# Designing a nanobody against bacteriophage lambda head decoration protein D

The target is bacteriophage lambda head decoration protein D, from Deinococcus.

Target sequence: MTNIVRSPRASVDTTSAQFAQQHAGKILGEDVAAGQPMELRPDGKLWRFAGTANSVFFGIAPRSGRTGQPMTAYGLSTQFRAADQTLTIGKTYFLSDTVGEISDTAGTKDANGSFFAVGTSDLIVTRSFGKVG

Starting nanobody, numbered sequentially along its chain: EVQLVESGGGLVQAGGSLRLSCAASGSVFDILMMGWYRQAPGKQRVVVASIFSGGTANYSNSVKGRFTISRDNAKNTVYLQMNSLKPEDTAVYYCWLLLETRTTYWGQGTQVTVSS

Structure prediction before any mutation:
Amino acid sequence: MTNIVRSPRASVDTTSAQFAQQHAGKILGEDVAAGQPMELRPDGKLWRFAGTANSVFFGIAPRSGRTGQPMTAYGLSTQFRAADQTLTIGKTYFLSDTVGEISDTAGTKDANGSFFAVGTSDLIVTRSFGKVG
Amino acid sequence: EVQLVESGGGLVQAGGSLRLSCAASGSVFDILMMGWYRQAPGKQRVVVASIFSGGTANYSNSVKGRFTISRDNAKNTVYLQMNSLKPEDTAVYYCWLLLETRTTYWGQGTQVTVSS
């Protein structure tokens, strides 16, 4: 399992975002960086994705944020600049077993895949908000 | 098993238009996304357009504004309307399909040649 190198300029494509799954009004439970996958935990807050018991995948962060700040989550069909490396176009990418990371290989937290590479730096989210396994 | 059949390729003058079609057949259930990629001789494949089952489309910057992807869910068919074609658009165009299971299928491709 190899985590992709997250882009320091991670960003959401605003054209795809206008029709993508999104949810405003959740509060961050920890600091997150732009482009990191998130989960909603039973405390009602957004955390970096870790596969925590009773949590659900809740999209990617469109920007960096600090604990206590509101964050809009972007989910299914969102295209975003994800990587500071060359992705394999046409390949499925996965929520990583490493907290807040995206992997090129299935792990224990995401066996089926959650992202699809459409550019050398770009992923599309291919999973709705919800349980990953 | 799923099979993809592309059609609509050919030779066209620069500035012209073509419409590609790709029909999916077989055990086609729970399609997540369909799309087109192209590969020119000696180049890497490039995804040019994709469309989710709900209708959301994404495009590469090189084709945005000139190409339009659409789909007919009843026929499991995806289309690529290619306008204002340039010699740089010359490539083999491949249809692809992604199921909810993340199984991916690829077509055999159709040649598009744009002459100056």
């Amino acid at each position: 399992m190899t985590n992709i190198v997250r882009s320091p300029r991670a960003s959401v494509d605003t054209t795809s975002a206008q029709f993508a799954q999104q949810h405003a009004g959740k509060i961050l439970g920890e600091d997150v960086a732009a482009g990191q996958p998130m989960e909603l935990r039973p405390d009602g807050k957004l955390w970096r994705f870790a596969g925590t018991a009773n949590s659900v995948f809740f999209g990617i962060a469109p920007r960096s944020g600090r604990t206590g700040q509101p964050m809009t989550a972007y989910g299914l069909s969102t295209q975003f600049r994800a990587a500071d490396q060359t992705l394999t176009i046409g390949k499925t990418y996965f929520l990583s077993d490493t907290v807040g990371e995206i992997s090129d290989t299935a792990g224990t937290k995401d066996a089926n895949g959650s992202f699809f590479a459409v550019g050398t730096s770009d992923l599309i989210v291919t999973r709705s908000f919800g349980k990953v396994g | 098993e799923v099979q993809l059949v592309e059609s609509g390729g050919g030779l066209v003058q620069a500035g012209g238009s073509l419409r590609l079609s790709c029909a999916a057949s077989g055990s086609v259930f729970d399609i997540l996304m369909m799309g087109w990629y192209r590969q020119a001789p000696g180049k890497q494949r490039v995804v040019v357009a994709s469309i989710f089952s709900g209708g959301t489309a994404n495009y590469s910057n090189s084709v945005k504004g000139r190409f339009t992807i659409s789909r007919d869910n009843a026929k499991n068919t995806v289309y690529l309307q290619m306008n204002s074609l340039k010699p740089e658009d010359t490539a083999v165009y491949y249809c692809w399909l992604l199921l909810e299971t993340r199984t991916t299928y690829w077509g055999q491709g159709t040649q598009v040649t744009v002459s100056s």

Every structure and every effect on binding described here comes from computation, not experiment.

## M33I+F52T

In the binder, Met33 of CDR1 rests against the target's Phe116 and Ile124, while Phe52 of CDR2 meets target Leu76, Ser77 and Ile124. Would swapping the starting design, our first parent sequence, for M33I+F52T improve predicted binding?

Result: No, it is a large setback. The variant cannot be placed reliably on the target. Both changes probably disturb packing around Ile124, but their effects cannot be separated.

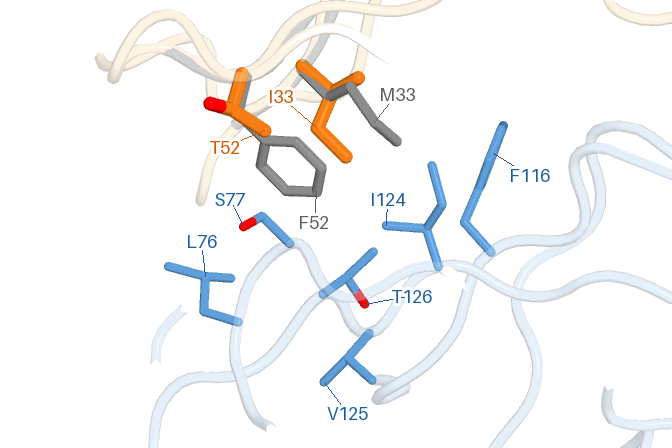
M33I+F52T overlaid on the parent pose near target Leu76, Phe116 and Ile124, with old side chains gray, new ones orange and target residues blue. Throughout, dashed lines are the polar contacts of just the one model drawn; the text follows the consensus of the predictions, so the two can differ.

## F52Y

This change adds a hydroxyl to binder Phe52, whose ring touches target Leu76, Ser77 and Ile124. Does predicted binding get worse or better?

Result: Much worse, most likely. No dependable pose emerges. One plausible reason is that this largely nonpolar site offers the hydroxyl neither room nor a hydrogen-bond partner.

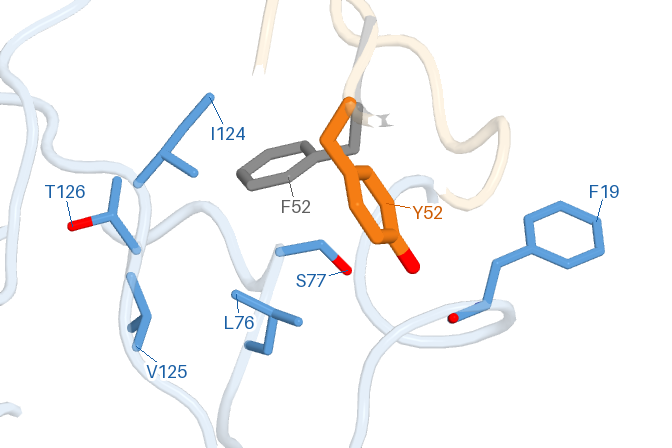
F52Y overlaid on the parent pose beside target Leu76, Ser77 and Ile124.

## L32M+F52Y

Here the same tyrosine accompanies methionine in place of binder Leu32, a CDR1 residue lying against target Thr126. Does the variant retain, exceed or fall short of the parent sequence's predicted binding?

Result: It falls far short. Its placement is uncertain. F52Y alone is enough for such a loss, so we learn only that methionine does not rescue it.

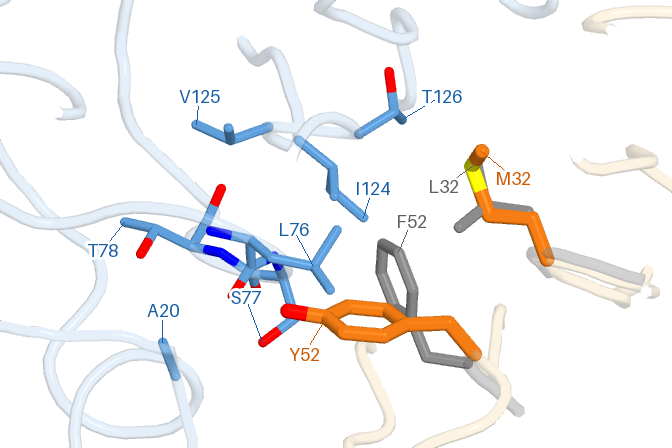
L32M+F52Y overlaid on the parent pose near target Leu76, Ile124 and Thr126.

## N58L+L98S

Binder Asn58 in CDR2 touches target Ile124, and Leu98 in CDR3 touches target Phe116. Would making the first nonpolar and the second small and polar improve our design?

Result: No, a major setback is predicted. The new contacts are unresolved. Serine may leave Phe116 poorly covered, although N58L could also contribute.

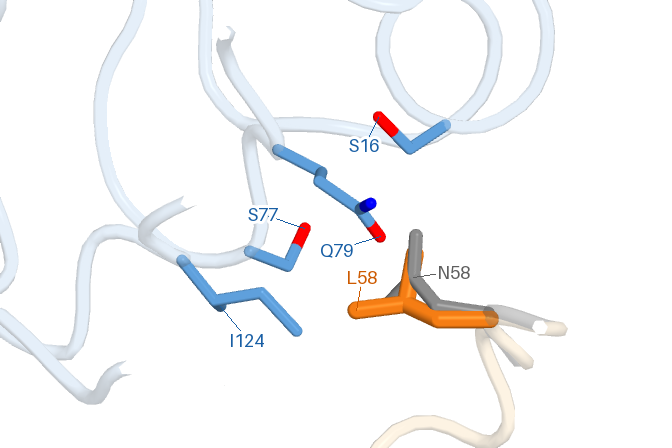
N58L overlaid on the parent pose near target Ser77, Gln79 and Ile124.

## M33I+T56V+T101S

Binder Met33 contacts target Phe116 and Ile124, and Thr56 in CDR2 contacts target Phe19 and Ser77. Thr101 in CDR3 has no lasting partner. Is computed binding worse or better with all three changed?

Result: Worse, most likely. There is no trustworthy pose to inspect. Branched isoleucine may fit less well than flexible methionine, but nothing here isolates that change.

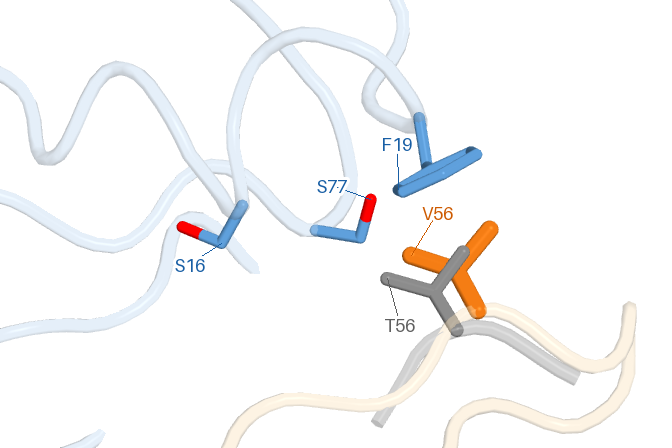
T56V with target Ser16, Phe19 and Ser77.

## L32V+F52W

This variant shortens binder Leu32, beside target Thr126, and enlarges binder Phe52, beside target Leu76, Ser77 and Ile124. Does its modelled binding match, exceed or trail that of the parent sequence?

Result: It trails by a wide margin. The model settles on no clear arrangement. Tryptophan may crowd its site, valine may fail to reach Thr126, or both.

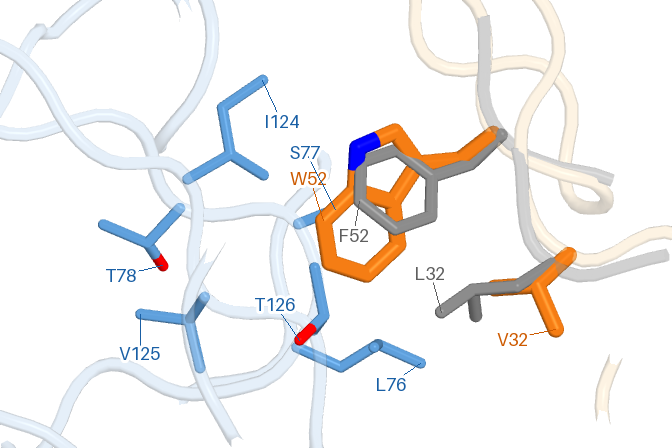
L32V+F52W overlaid on the parent pose near target Leu76, Ser77, Ile124 and Thr126.

## L98T

Now only binder Leu98 changes, the CDR3 residue that leans on target Phe116. Would trading it for threonine improve the design?

Result: No, the prediction is a large setback. Although the variant has no reliable pose, the loss belongs to this one change. The ring of Phe116 probably favors leucine's longer, nonpolar side chain, which also fits the earlier variant containing L98S.

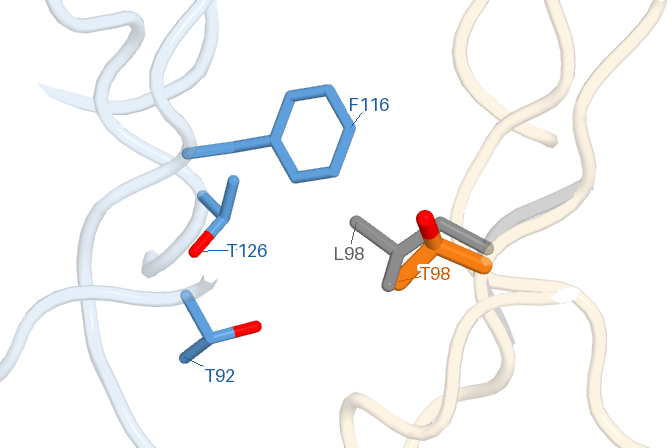
L98T with target Thr92, Phe116 and Thr126.

## M33I+T56I+A57T

Isoleucine replaces both binder Met33, on target Phe116 and Ile124, and binder Thr56, on target Phe19 and Ser77. Ala57 in CDR2, which has no steady contact, becomes threonine. Does predicted binding weaken or strengthen?

Result: It most likely weakens greatly. The contacts cannot be read with confidence. All three variants containing M33I lose ground, which casts suspicion on it without proving it responsible.

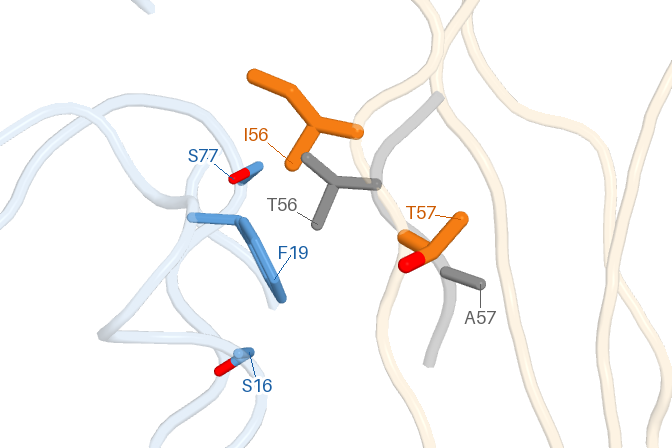
T56I+A57T with target Ser16, Phe19 and Ser77.

## F29S+T56V

Binder Phe29 in CDR1 makes no consistent target contact, while binder Thr56 sits against target Phe19 and Ser77. With serine and valine in their places, does the variant retain, exceed or fall short of the parent sequence's predicted binding?

Result: It exceeds it, and both changes carry forward into the parent sequence. Val56 keeps the same partners, and Ser29 still has none. Valine resembles threonine with a methyl in place of the hydroxyl, which may suit the ring of Phe19. An indirect effect of F29S is also possible. The earlier loss with M33I+T56V+T101S now seems more likely to stem from valine's companions.

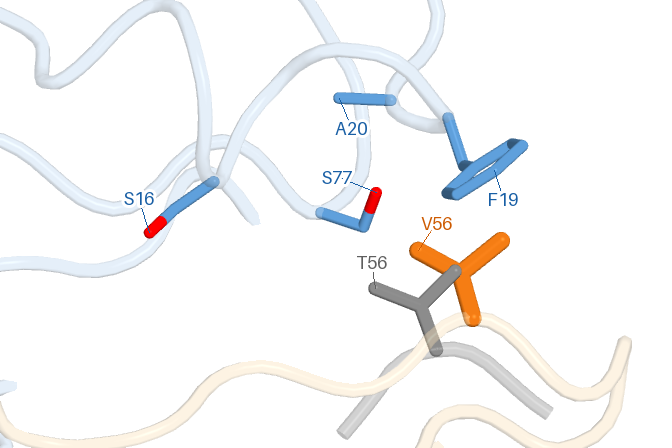
T56V with target Ser16, Phe19, Ala20 and Ser77.

## L32Y+A57P+L98I

In the new parent sequence, Leu32 meets target Thr126, Ala57 grazes target Ser16, and Leu98 meets target Phe116. Would tyrosine, proline and isoleucine at these binder positions be an improvement?

Result: No, computed binding suffers badly. No convincing complex appears. Tyrosine adds bulk, proline restricts the backbone and isoleucine moves a branch point, so any of them could upset the fit.

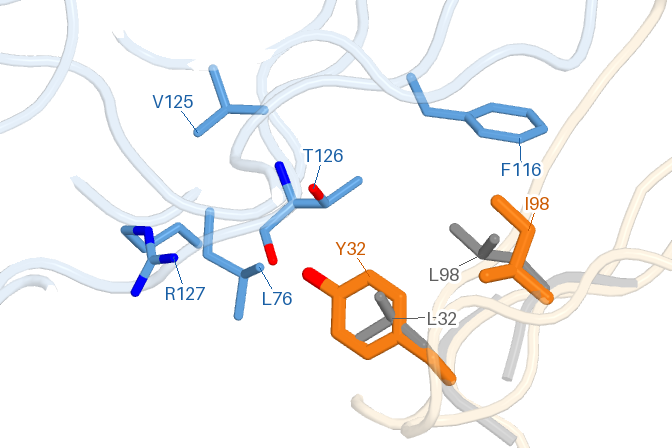
L32Y+L98I overlaid on the parent pose near target Phe116 and Thr126.

## S50T+F52I+W96Q

Binder Ser50 in CDR2 just brushes target Ile124, and binder Phe52 covers target Leu76, Ser77 and Ile124. Trp96 in CDR3 lies against target Phe116. Does predicted binding get worse or better when the serine gains a methyl and both aromatic residues are replaced?

Result: Better, most likely, and all three changes join the parent sequence. Thr50 still only brushes Ile124, Ile52 keeps Leu76 and Ser77 but loses Ile124, and Gln96 stays against Phe116.

Elsewhere, binder Tyr37 gains contact with target Ile89 and Val118, and binder Thr104 forms a hydrogen bond to the backbone of target Gly90. A salt bridge between binder Lys64 and target Asp13 disappears. Removing the bulky tryptophan may let neighboring residues settle closer, but the credit belongs to the combination.

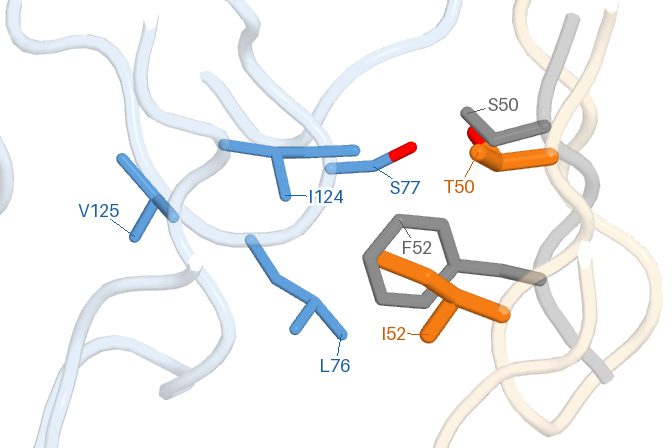
S50T+F52I with target Leu76, Ser77, Ile124 and Val125.

## L32W+L98Q

Binder Leu32, against target Thr126, becomes a large aromatic residue, and binder Leu98, against target Phe116, becomes polar. Does modelled binding hold, rise or fall relative to the parent sequence?

Result: It falls steeply. The binder's position is unclear. Glutamine is accommodated beside Phe116 at position 96, but position 98 may need to stay nonpolar, as L98T suggests. Crowding by Trp32 could contribute too.

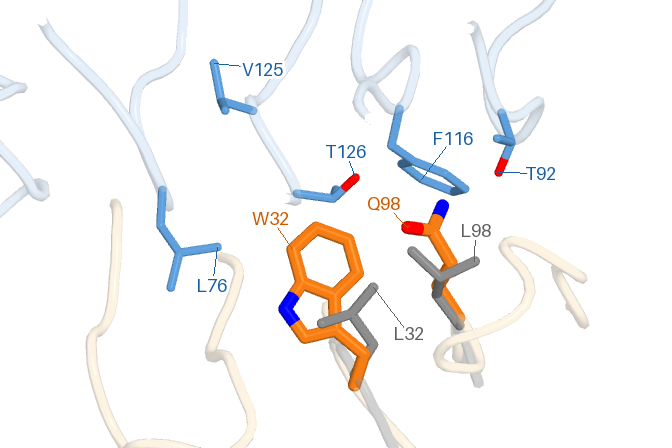
L32W+L98Q overlaid on the parent pose near target Phe116 and Thr126.

## L32G+T50N

Glycine removes the side chain with which binder Leu32 touches target Thr126. Asparagine replaces binder Thr50, at the edge of target Ile124. Would this variant improve on the parent sequence?

Result: No, a severe setback is expected. Its contacts cannot be assigned. Glycine may cost packing and loosen CDR1, while asparagine may be too polar beside Ile124.

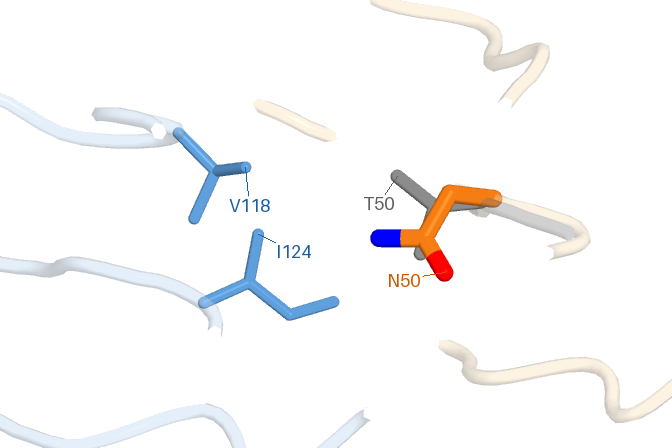
T50N overlaid on the parent pose near target Val118 and Ile124.

## V56F+T104K

Binder Val56 now makes only light contact with target Phe19 and Ser77. Thr104 in CDR3 touches target Phe116 and hydrogen-bonds to the backbone of target Gly90. Is predicted binding worse or better with larger residues at both positions?

Result: Far worse, most likely. The model offers no secure pose. Lysine may put an unpaired charge beside Phe116, and phenylalanine may be too large for position 56.

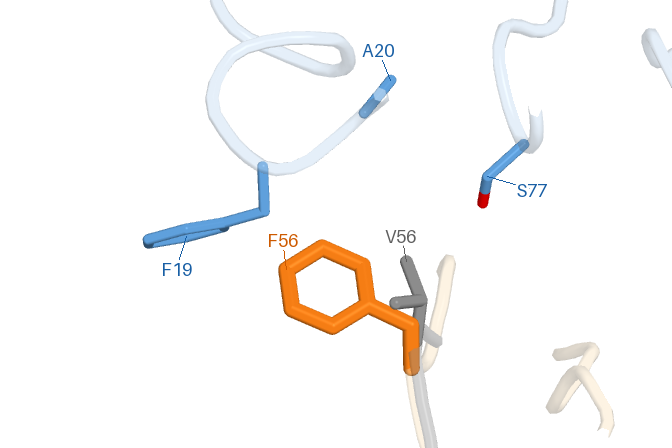
V56F overlaid on the parent pose near target Phe19, Ala20 and Ser77.

## I52L+Q96Y+L98R

Binder Ile52 touches target Leu76 and Ser77, while binder Gln96 and Leu98 share target Phe116. Does a variant with leucine, tyrosine and arginine there retain, exceed or fall short of the parent sequence's computed binding?

Result: It falls far short. The interface is undefined. Charged arginine is a natural suspect, given how sensitive position 98 appears, but the other changes are not tested separately.

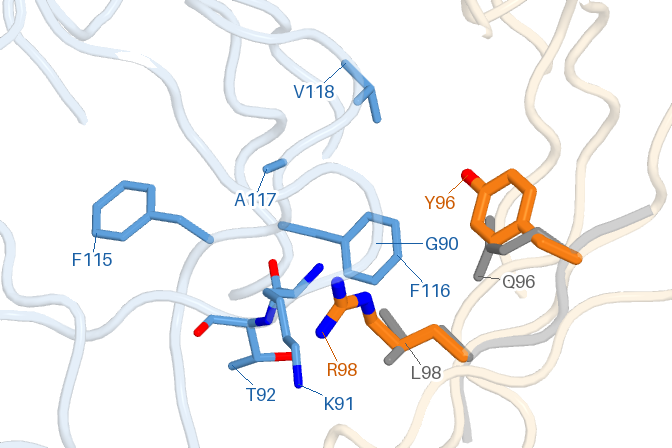
Q96Y+L98R overlaid on the parent pose near target Gly90, Thr92, Phe116 and Val118.

## L32W+T50G+R102D

Binder Leu32 contacts target Thr126, and binder Thr50 skims target Ile124. Arg102 in CDR3 touches target Thr92 and hydrogen-bonds to the backbone of target Gly113, close to the like charge of target Arg127. Would reversing its charge, while enlarging position 32 and trimming position 50, improve the design?

Result: No, predicted binding drops sharply. Without a credible pose, there is no evidence of a new salt bridge. Aspartate lacks arginine's reach and hydrogen-bond donors, which may outweigh any relief of repulsion. Either companion change could also cause the loss.

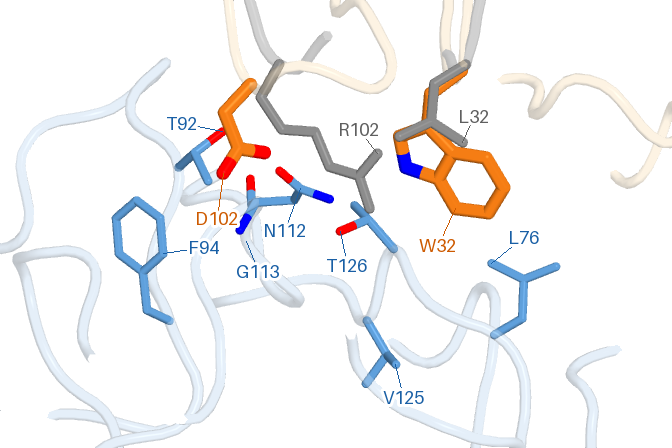
L32W+R102D overlaid on the parent pose near target Thr92, Gly113 and Thr126.

## I52F

Binder Ile52, which contacts target Leu76 and Ser77, returns to phenylalanine while Thr50 and Gln96 remain. Does predicted binding get worse or better?

Result: Better, most likely, and the change is kept. Phe52 holds both partners and regains target Ile124. Binder Thr104 loses its hydrogen bond to target Gly90, and binder Trp106 loses contact with target Ile89, but fuller packing by the ring apparently outweighs those costs. The earlier gain from S50T+F52I+W96Q therefore seems to come despite F52I.

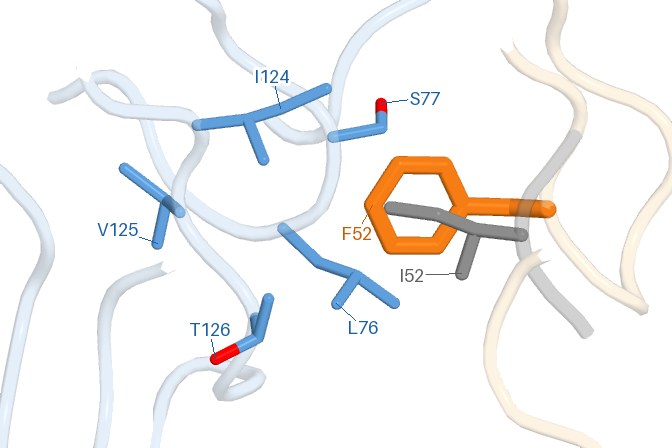
I52F with target Leu76, Ser77 and Ile124.

## What this target wants from a binder

The best design overall is F29S+S50T+T56V+W96Q. Its predicted binding is far better than that of the starting design, and its interface is modelled with confidence.

Final sequence: EVQLVESGGGLVQAGGSLRLSCAASGSVSDILMMGWYRQAPGKQRVVVATIFSGGVANYSNSVKGRFTISRDNAKNTVYLQMNSLKPEDTAVYYCQLLLETRTTYWGQGTQVTVSS

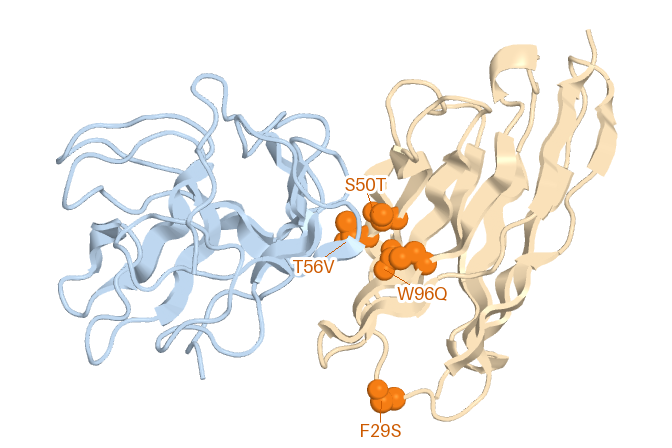
The whole final complex, with the target pale blue, the binder pale orange and side chains that differ from the start as orange spheres.

The predictions favor closely fitted, mostly nonpolar coverage of target Leu76, Phe116 and Ile124. Single changes give the clearest evidence: binder position 52 prefers phenylalanine to tyrosine or isoleucine, and position 98 prefers leucine to threonine. Binder Leu32, on target Thr126, and Met33, on target Phe116 and Ile124, also look worth keeping, although they change only in combinations.

Around that core, the predictions favor compact Val56 against target Phe19 and Ser77, introduced with Ser29, and the pairing of Thr50 with Gln96. In the binder's framework, Tyr37 and Val47 meet target Ile89 and Val118 respectively, and Lys64 hydrogen-bonds to target Ser16. Binder Thr104 adds to the coverage of target Phe116. The target's backbone supplies further hydrogen bonds, from Ser77 to binder Asn58 and from Gly113 and Thr126 to binder Arg102.

The predictions argue most clearly against a hydroxyl on the ring at binder position 52 and a small polar residue at 98. More tentatively, they disfavor resizing Leu32, branching position 33, reversing the charge at 102 or adding one at 98 or 104.